Student: The target is an autophagy-related protein: MSKPSYKTKHSFERRQAEYNRIREKFSDRVPVIVEKAERSDIADIDKKKYLVPGDLSVAKFLFVVRHRIRLSEDKDIFGFVHNNQSPVVASALMSSLYEEHKDEDGFLYMTYNEEKPLDN

The starting design is a nanobody: DVQLVESGGGLVQPGGSLRLSCAASGFTIRDYNMGWFRQAPGKEREFIGAIWGGGDNIYYADSEQGRFTISRDNSKNTLYLQMNSLRPEDTAVYYCAKGGRYGVNIISPKFVDYWGQGTLVTVSS

Predicted structure:
């Protein structure tokens, strides 16, 4: 149905090695893996791995994602951490999200979905 | 109850300036995506710009030419639109819009949760 997740396709050792190479060259960038939420009808993204400026907002990152999946102007996109369980506010900084939610392999893992989170 | 009340519209000469205000009640404006739209006679509602909830990131419509500035005063729970170098084609009813706190699309009217009643701006000699 959906493509295998990045963590399924790539071993922990390979992901961590890739992170270490990135850190040697780009210490000021946030390494992000972004994937479609499981069971979502939203289009898959063709490129999952990004190096973004730490001062980039989640909103600006999600604009990049919506462009790459060719999401129509009449639809919205929502970002999540922790396997689509924790929605992130649009104005959050990618650096702040990274420090709070980065994986043990060194990457920040995000999912995207069309389903609106609850406003609580 | 959520309420948005725009004010500051009126008659102004070409080249003039106006500051529009949107007083919000029933929610904390800083936490939500907020935007400005306008509707000229016989036209669809047009997105001007927005400020995203939880921060100070502002986005303006691609057609915006740098004459308008959005700002927010959280202590007064009020959104502002500063309009400079006004032209006759800026004549429209201007609407304050409240979106959600997540997501990025406040550009489409479809994702606006609440509208104000609007304030009329007329730019004429």
């Amino acid at each position: 149905m959906s493509k295998p997740s990045y963590k399924t396709k790539h071993s922990f050792e390979r992901r961590q090695a890739e992170y270490n190479r990135i850190r040697e060259k780009f210490s000021d960038r946030v390494p992000v893996i972004v994937e479609k939420a499981e069971r979502s009808d939203i289009a898959d993204i063709d490129k999952k791995k990004y190096l973004v400026p730490g001062d980039l907002s989640v909103a600006k990152f999600l604009f990049v994602v919506r462009h790459r999946i060719r999401l129509s102007e009449d639809k919205d996109i929502f970002g999540f951490v922790h396997n689509n369980q924790s929605p992130v506010v649009a104005s959050a900084l990618m650096s702040s999200l990274y420090e709070e939610h980065k994986d043990e392999d060194g990457f920040l893992y995000m999912t995207y979905n069309e389903e609106k989170p609850l406003d609580n | 109850d959520v309420q948005l009340v725009e004010s500051g519209g009126g008659l102004v000469q070409p080249g003039g300036s106006l500051r529009l205000s949107c007083a919000a009640s029933g929610f904390t404006i800083r936490d939500y995506n907020m935007g400005w739209f306008r509707q000229a006679p016989g036209k669809e509602r047009e997105f001007i710009g927005a400020i995203w909830g939880g921060g100070d990131n502002i986005y303006y419509a691609d057609s915006e030419q740098g004459r308008f500035t959005i700002s927010r005063d959280n202590s007064k729970n009020t959104l502002y639109l500063q309009m400079n170098s006004l032209r006759p084609e800026d004549t429209a009813v201007y609407y304050c819009a409240k979106g959600g706190r997540y997501g990025v699309n406040i550009i489409s009217p479809k994702f606006v949760d609440y509208w104000g009643q609007g304030t009329l701006v007329t730019v004429s000699s």

How does it sit on the target?

Tutor: Every structure and outcome here is a computed prediction, not a measurement. Numbering runs sequentially along each chain, without an antibody scheme.

From the binder's CDR3, Tyr102 nestles among target Phe78, Pro87, Val88, Val89 and Pro117, while Val104 rests on a helix bearing Ala59, Leu62 and Phe63. Binder Asn105, Lys110 and Phe111 hold the target loop from Glu73 to Asp76. From CDR2, Trp52 lies against target Ala59, Phe63 and Ala90, and Gly53 makes a backbone hydrogen bond to target Ser91. This is our first working design.

Student: What happens with arginine in place of both Gly54 and Gly55, and serine in place of Arg101?

Tutor: The glycines graze target Ser91, and Arg101 hydrogen-bonds to the backbone of target Asn120. This design ranks far worse, with no reliable pose. Two arginines may crowd CDR2, but the mutations cannot be judged separately.

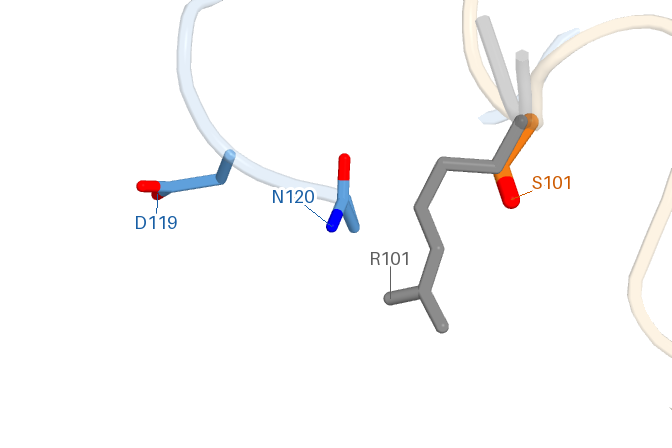
Serine (orange) in place of Arg101 (gray), with target Asp119 and Asn120 in blue. Here and below, any dashes link polar atoms that lie close in one sampled model; the discussion ignores those that don't recur across predictions.

Student: And serine in place of Asn57?

Tutor: Binder Asn57 brushes target Ser57 and Ser91. The ranking hardly moves, so asparagine stays. The serine rests against target Lys60, while binder Arg101 loses its hydrogen bond and binder Asp113 its salt bridge to target Lys116.

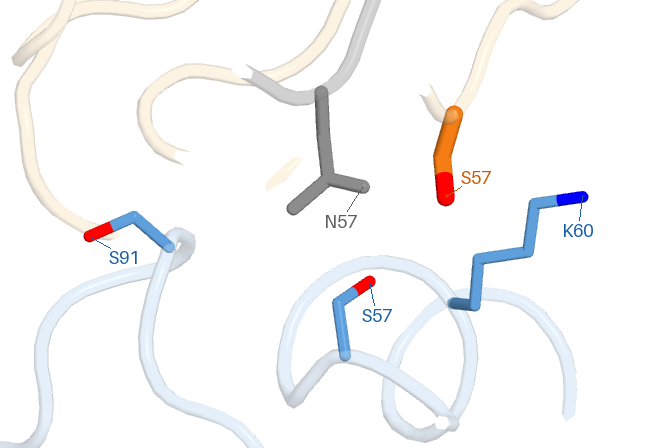
Serine in place of Asn57, with target Ser57, Lys60 and Ser91.

Student: What about lysine in place of Phe111?

Tutor: The ring lies across target Asp74, Lys75 and Asp76. The predicted effect is negative. Lysine only skims the aspartates, and those same Arg101 and Asp113 bonds disappear. Despite its acidic residues, this loop seems better served by a broad ring than by a flexible positive charge here.

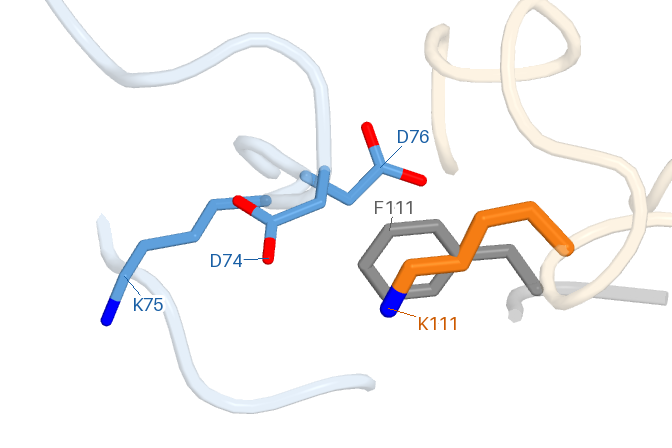
Lysine in place of Phe111, with target Asp74, Lys75 and Asp76.

Student: Suppose we have glutamate in place of Gly54, lysine in place of Gly100 and phenylalanine in place of Tyr102?

Tutor: Gly54 grazes target Ser91, Gly100 grazes target Asp119, and Tyr102 occupies the hydrophobic patch around target Phe78. The design ranks far worse and cannot be placed with confidence. Losing the tyrosine hydroxyl could matter, but so could replacing two flexible glycines.

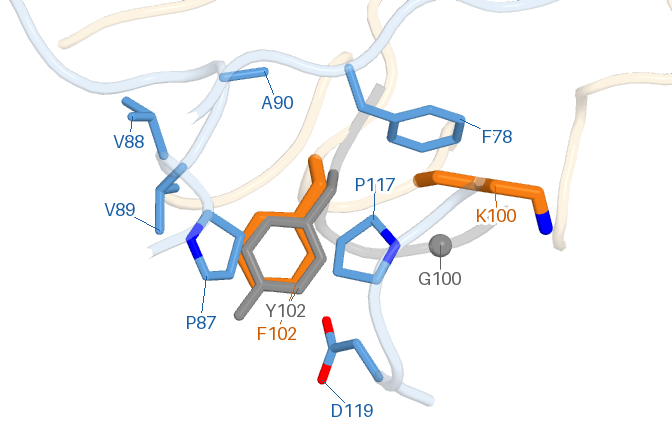
Phenylalanine in place of Tyr102 and lysine in place of Gly100, with target Phe78, Val89 and Asp119.

Student: How about valine in place of Arg101, histidine in place of Asn105 and arginine in place of Lys110?

Tutor: All three originals hydrogen-bond to target backbone: Arg101 at Asn120, Asn105 at Glu73 and Lys75, and Lys110 at Asp74. The predicted effect is strongly negative, leaving the pose uncertain. Possibly histidine cannot reproduce the bonding geometry of asparagine's small amide.

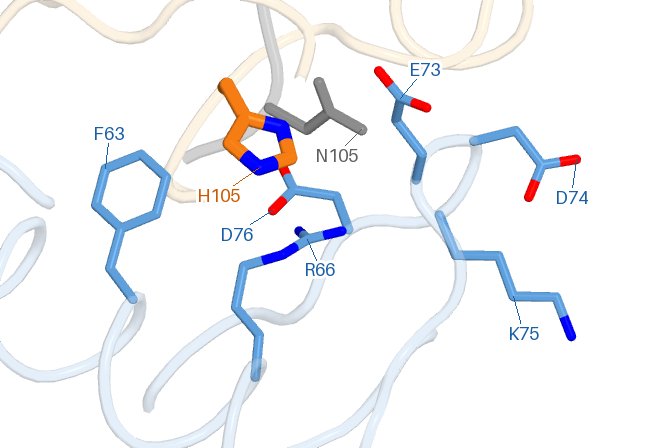
Histidine in place of Asn105, with target Arg66, Glu73, Lys75 and Asp76.

Student: What does glutamate in place of Val104 do?

Tutor: Valine touches target Ala59, Leu62 and Phe63, with a backbone hydrogen bond to Asp76. The effect is roughly neutral, so valine stays. Glutamate keeps those contacts and adds a salt bridge to target Arg66, but repulsion from nearby Asp76 may cancel the gain.

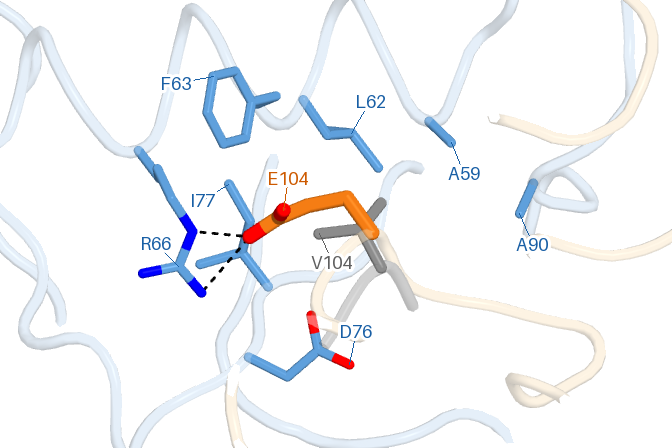
Glutamate in place of Val104, with target Leu62, Phe63, Arg66 and Asp76.

Student: And histidine in place of Ile107?

Tutor: Isoleucine has no consistent target contact here. The design ranks better and becomes the working design. Histidine just reaches target Glu73. A polar ring may suit that acidic neighbor, though so faint a contact explains little.

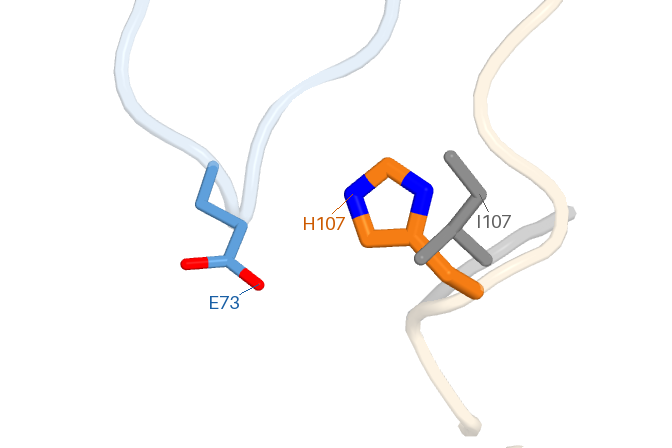
Histidine in place of Ile107, with target Glu73.

Student: What about phenylalanine in place of Trp52, alanine in place of Gly53 and isoleucine in place of His107?

Tutor: In the working design, Trp52 meets target Ala59 and Phe63, Gly53 brushes target Ser91, and His107 brushes target Glu73. This ranks far better, and all three mutations carry forward.

Phe52 keeps tryptophan's partners and adds target Lys60. Ala53 fits against target Ala90 and Ser91 and makes a backbone hydrogen bond to target Ser57. Ile107 meets target Phe63, which binder Val104 releases, and binder Asn105 reaches target Arg66. A smaller ring and an added methyl plausibly seat CDR2 more snugly, but no single mutation can claim the credit.

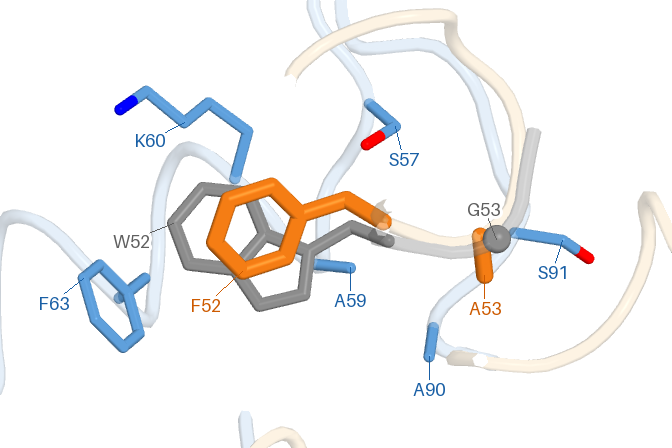
Phenylalanine in place of Trp52 and alanine in place of Gly53, with the old binder overlaid on the new pose beside target Lys60, Phe63, Ala90 and Ser91.

Student: Then serine in place of Ala53, with proline in place of Lys110?

Tutor: Ala53 has the contacts just described, and Lys110 lies against target Asp74, bonding to its backbone. The predicted effect is strongly negative, and no dependable pose emerges. Proline cannot donate that bond and may distort CDR3, while serine adds polarity at a close contact.

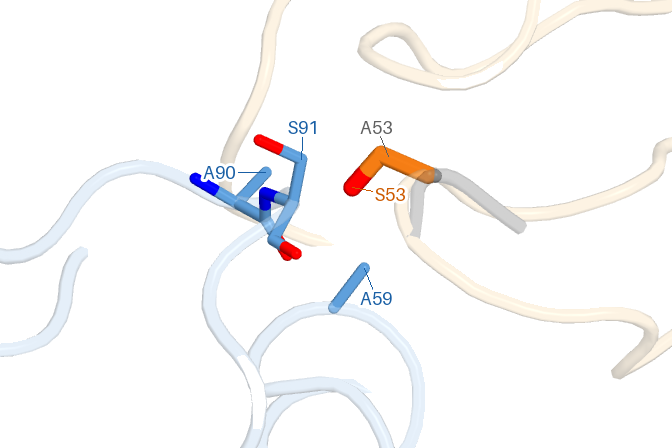
Serine in place of Ala53, overlaid on the earlier pose with target Ala59, Ala90 and Ser91.

Student: What of tyrosine in place of Ala53, valine in place of Tyr102 and arginine in place of Ser108?

Tutor: Ala53 adjoins target Ala90 and Ser91, Tyr102 covers the hydrophobic patch, and Ser108 grazes target Glu73. This ranks far worse, without a trustworthy pose. Tyrosine may be too large for the first site and valine too short for the second.

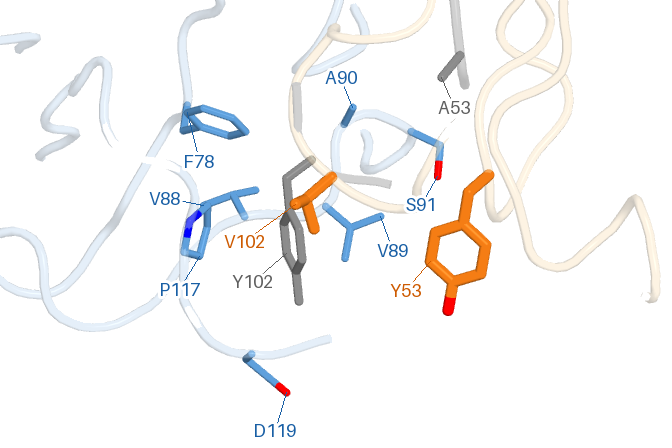
Valine in place of Tyr102 and tyrosine in place of Ala53, with target Phe78, Val89, Ser91 and Pro117.

Student: And asparagine in place of Gly54, with lysine in place of Val104?

Tutor: Gly54 skims target Ser57, Ser91 and Leu93, and Val104 touches target Ala59 and Leu62 and bonds to Asp76. The design ranks far worse. Yet lysine keeps valine's contacts, and Asn54 rests on Ser91 and Leu93, bonding to the Ser91 backbone. The contacts do not explain the drop. A positive charge beside the helix, or lost glycine flexibility, might.

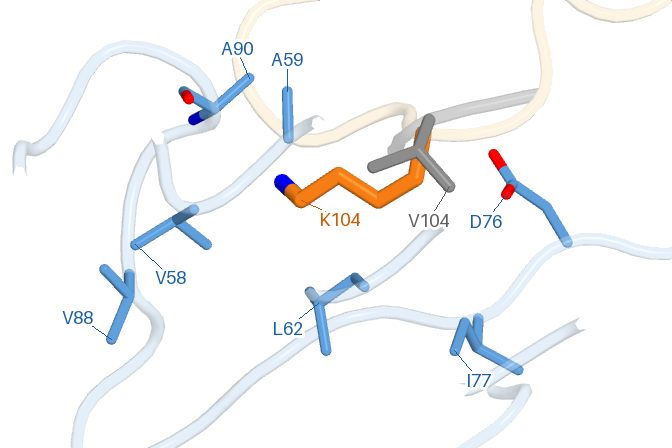
Lysine in place of Val104, with target Ala59, Leu62 and Asp76.

Student: How about tryptophan in place of Asn57, aspartate in place of Asn105 and arginine in place of Lys110?

Tutor: Asn57 now touches target Lys60, Asn105 bonds to target Glu73, Lys75 and Asp76, and Lys110 bonds to target Asp74. The predicted effect is large and negative. Trp57 meets target Lys60 and Phe63, but Asp105 only touches target Phe78, and Arg110 has no lasting contact. Aspartate's side chain cannot donate hydrogen bonds and brings negative charge toward an acidic loop, which probably contributes.

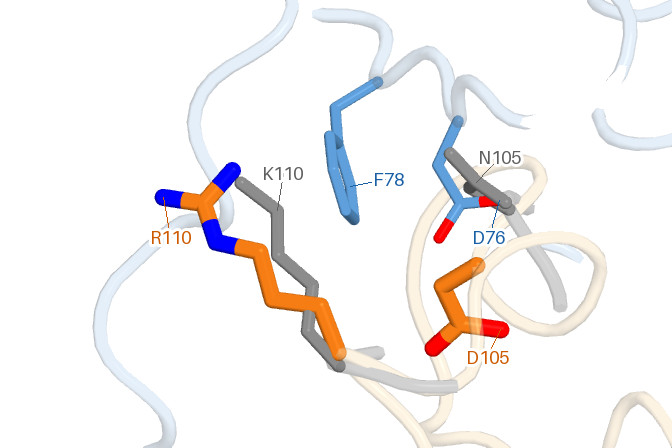
Aspartate in place of Asn105 and arginine in place of Lys110, with the old binder overlaid on the new pose beside target Asp76 and Phe78.

Student: What does threonine in place of Ile58 do?

Tutor: Ile58 makes no regular contact with the target. The ranking is essentially unchanged, and isoleucine stays. Threonine makes none either, which probably explains the indifference.

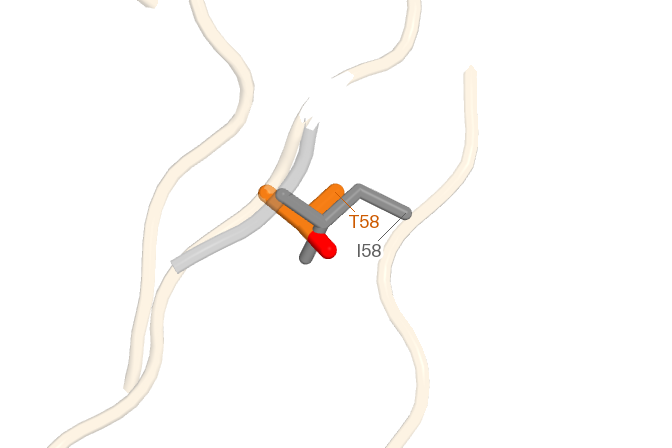
Threonine in place of Ile58, with no target residue near enough to draw.

Student: And glutamine in place of Asn33, with arginine in place of Tyr102?

Tutor: Asn33, in CDR1, grazes target Ala59, while Tyr102 sits in its patch around target Phe78. The pair ranks far worse, with the pose unresolved. A charged side chain likely suits that nonpolar surface poorly, though glutamine may share the blame.

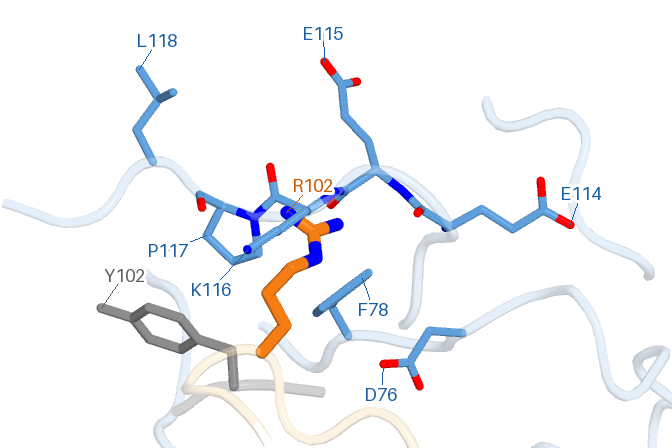
Arginine in place of Tyr102, overlaid on the earlier pose with target Asp76, Phe78 and Pro117.

Student: What about threonine in place of Arg101 and histidine in place of Ile107?

Tutor: Arg101 now rests on target Val89 and pairs backbone to backbone with Ala90, and Ile107 touches target Phe63. The predicted effect is positive, making this the working design. Thr101 keeps both of arginine's contacts, and His107 hydrogen-bonds to target Glu73, although binder Asn105 leaves target Arg66. Histidine's earlier gain on its own suggests that it helps here too, but threonine's share is unknown.

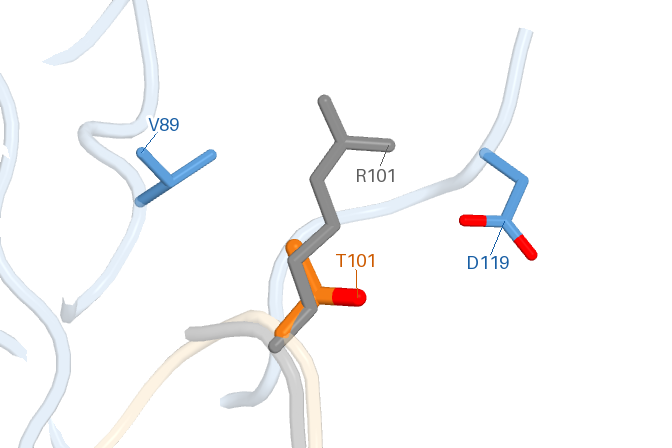
Threonine in place of Arg101, with target Val89 and Asp119.

Student: Suppose we have leucine in place of Asn33 and valine in place of Tyr102?

Tutor: Asn33 brushes target Ala59 and Ala90, and Tyr102 still spans the hydrophobic patch. This design ranks far worse. Leu33 finds no stable partner, and Val102 retains target Phe78 and Pro117 but loses Pro87, Val88 and Val89. Binder Ala53, Thr101 and His107 lose contacts too, suggesting that the large ring helps seat the wider interface.

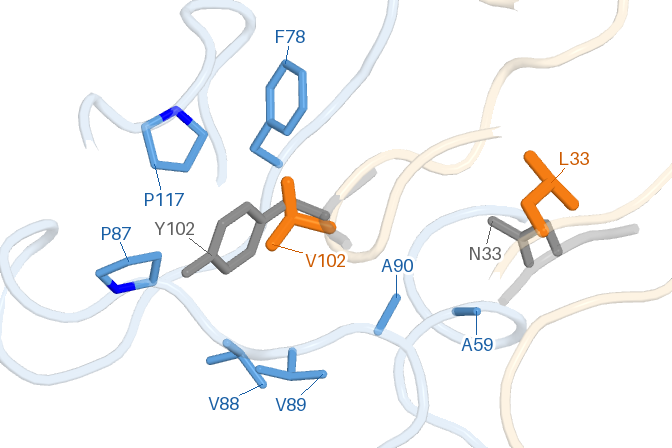
Valine in place of Tyr102 and leucine in place of Asn33, with target Ala59, Phe78, Val88 and Pro117.

Student: And leucine in place of Ala53, tyrosine in place of Thr101 and leucine in place of Tyr102?

Tutor: Together, the originals line the target from Pro87 to Ser91. The predicted effect is strongly negative, and the binder has no convincing placement. Added bulk at binder positions 53 and 101, or the missing ring at 102, could be responsible.

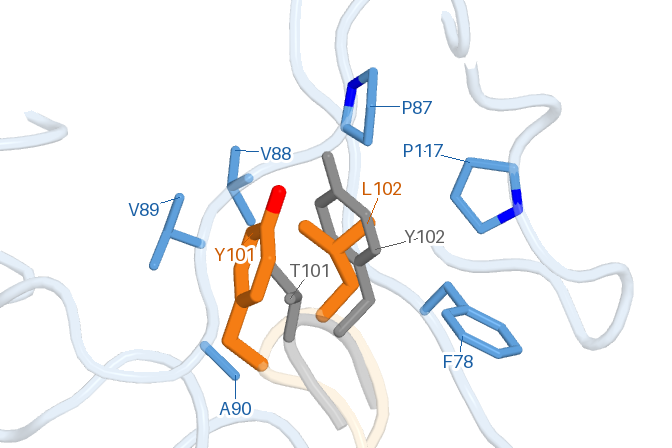
Leucine in place of Tyr102 and tyrosine in place of Thr101, with target Phe78, Val89, Ala90 and Pro117.

Student: Which design is best overall?

Tutor: The one with phenylalanine in place of Trp52, alanine in place of Gly53, threonine in place of Arg101 and histidine in place of Ile107. It ranks far better than the start, with a confidently predicted interface: DVQLVESGGGLVQPGGSLRLSCAASGFTIRDYNMGWFRQAPGKEREFIGAIFAGGDNIYYADSEQGRFTISRDNSKNTLYLQMNSLRPEDTAVYYCAKGGTYGVNIHSPKFVDYWGQGTLVTVSS

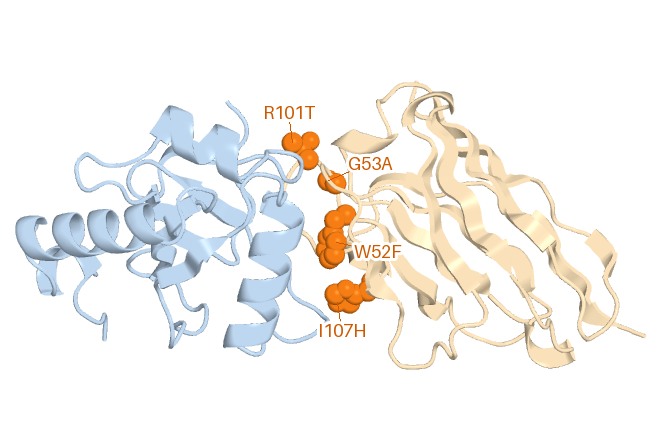
The final complex, with the target pale blue, the binder pale orange and side chains that differ from the start as orange spheres.

Student: So what does this target want from a binder?

Tutor: The predictions favor tyrosine at binder position 102, spread over the hydrophobic patch around target Phe78. Every design replacing it ranks far worse, though always alongside other mutations. In CDR2, they favor Phe52 against the target helix together with a small Ala53 beside target Ala90 and Ser91.

Along the target loop from Glu73 to Asp76, they favor the binder's hydrogen-bond donors Asn105, His107 and Lys110, plus the ring of Phe111. Threonine suffices at binder position 101, and position 104 accepts valine or glutamate against the helix.

They argue against lysine at binder position 111. With less certainty, because those mutations come in groups, they also discourage bulk at 53, replacing Gly54, lysine at 104, and disturbing the bonds that Asn105 and Lys110 make to the target's backbone.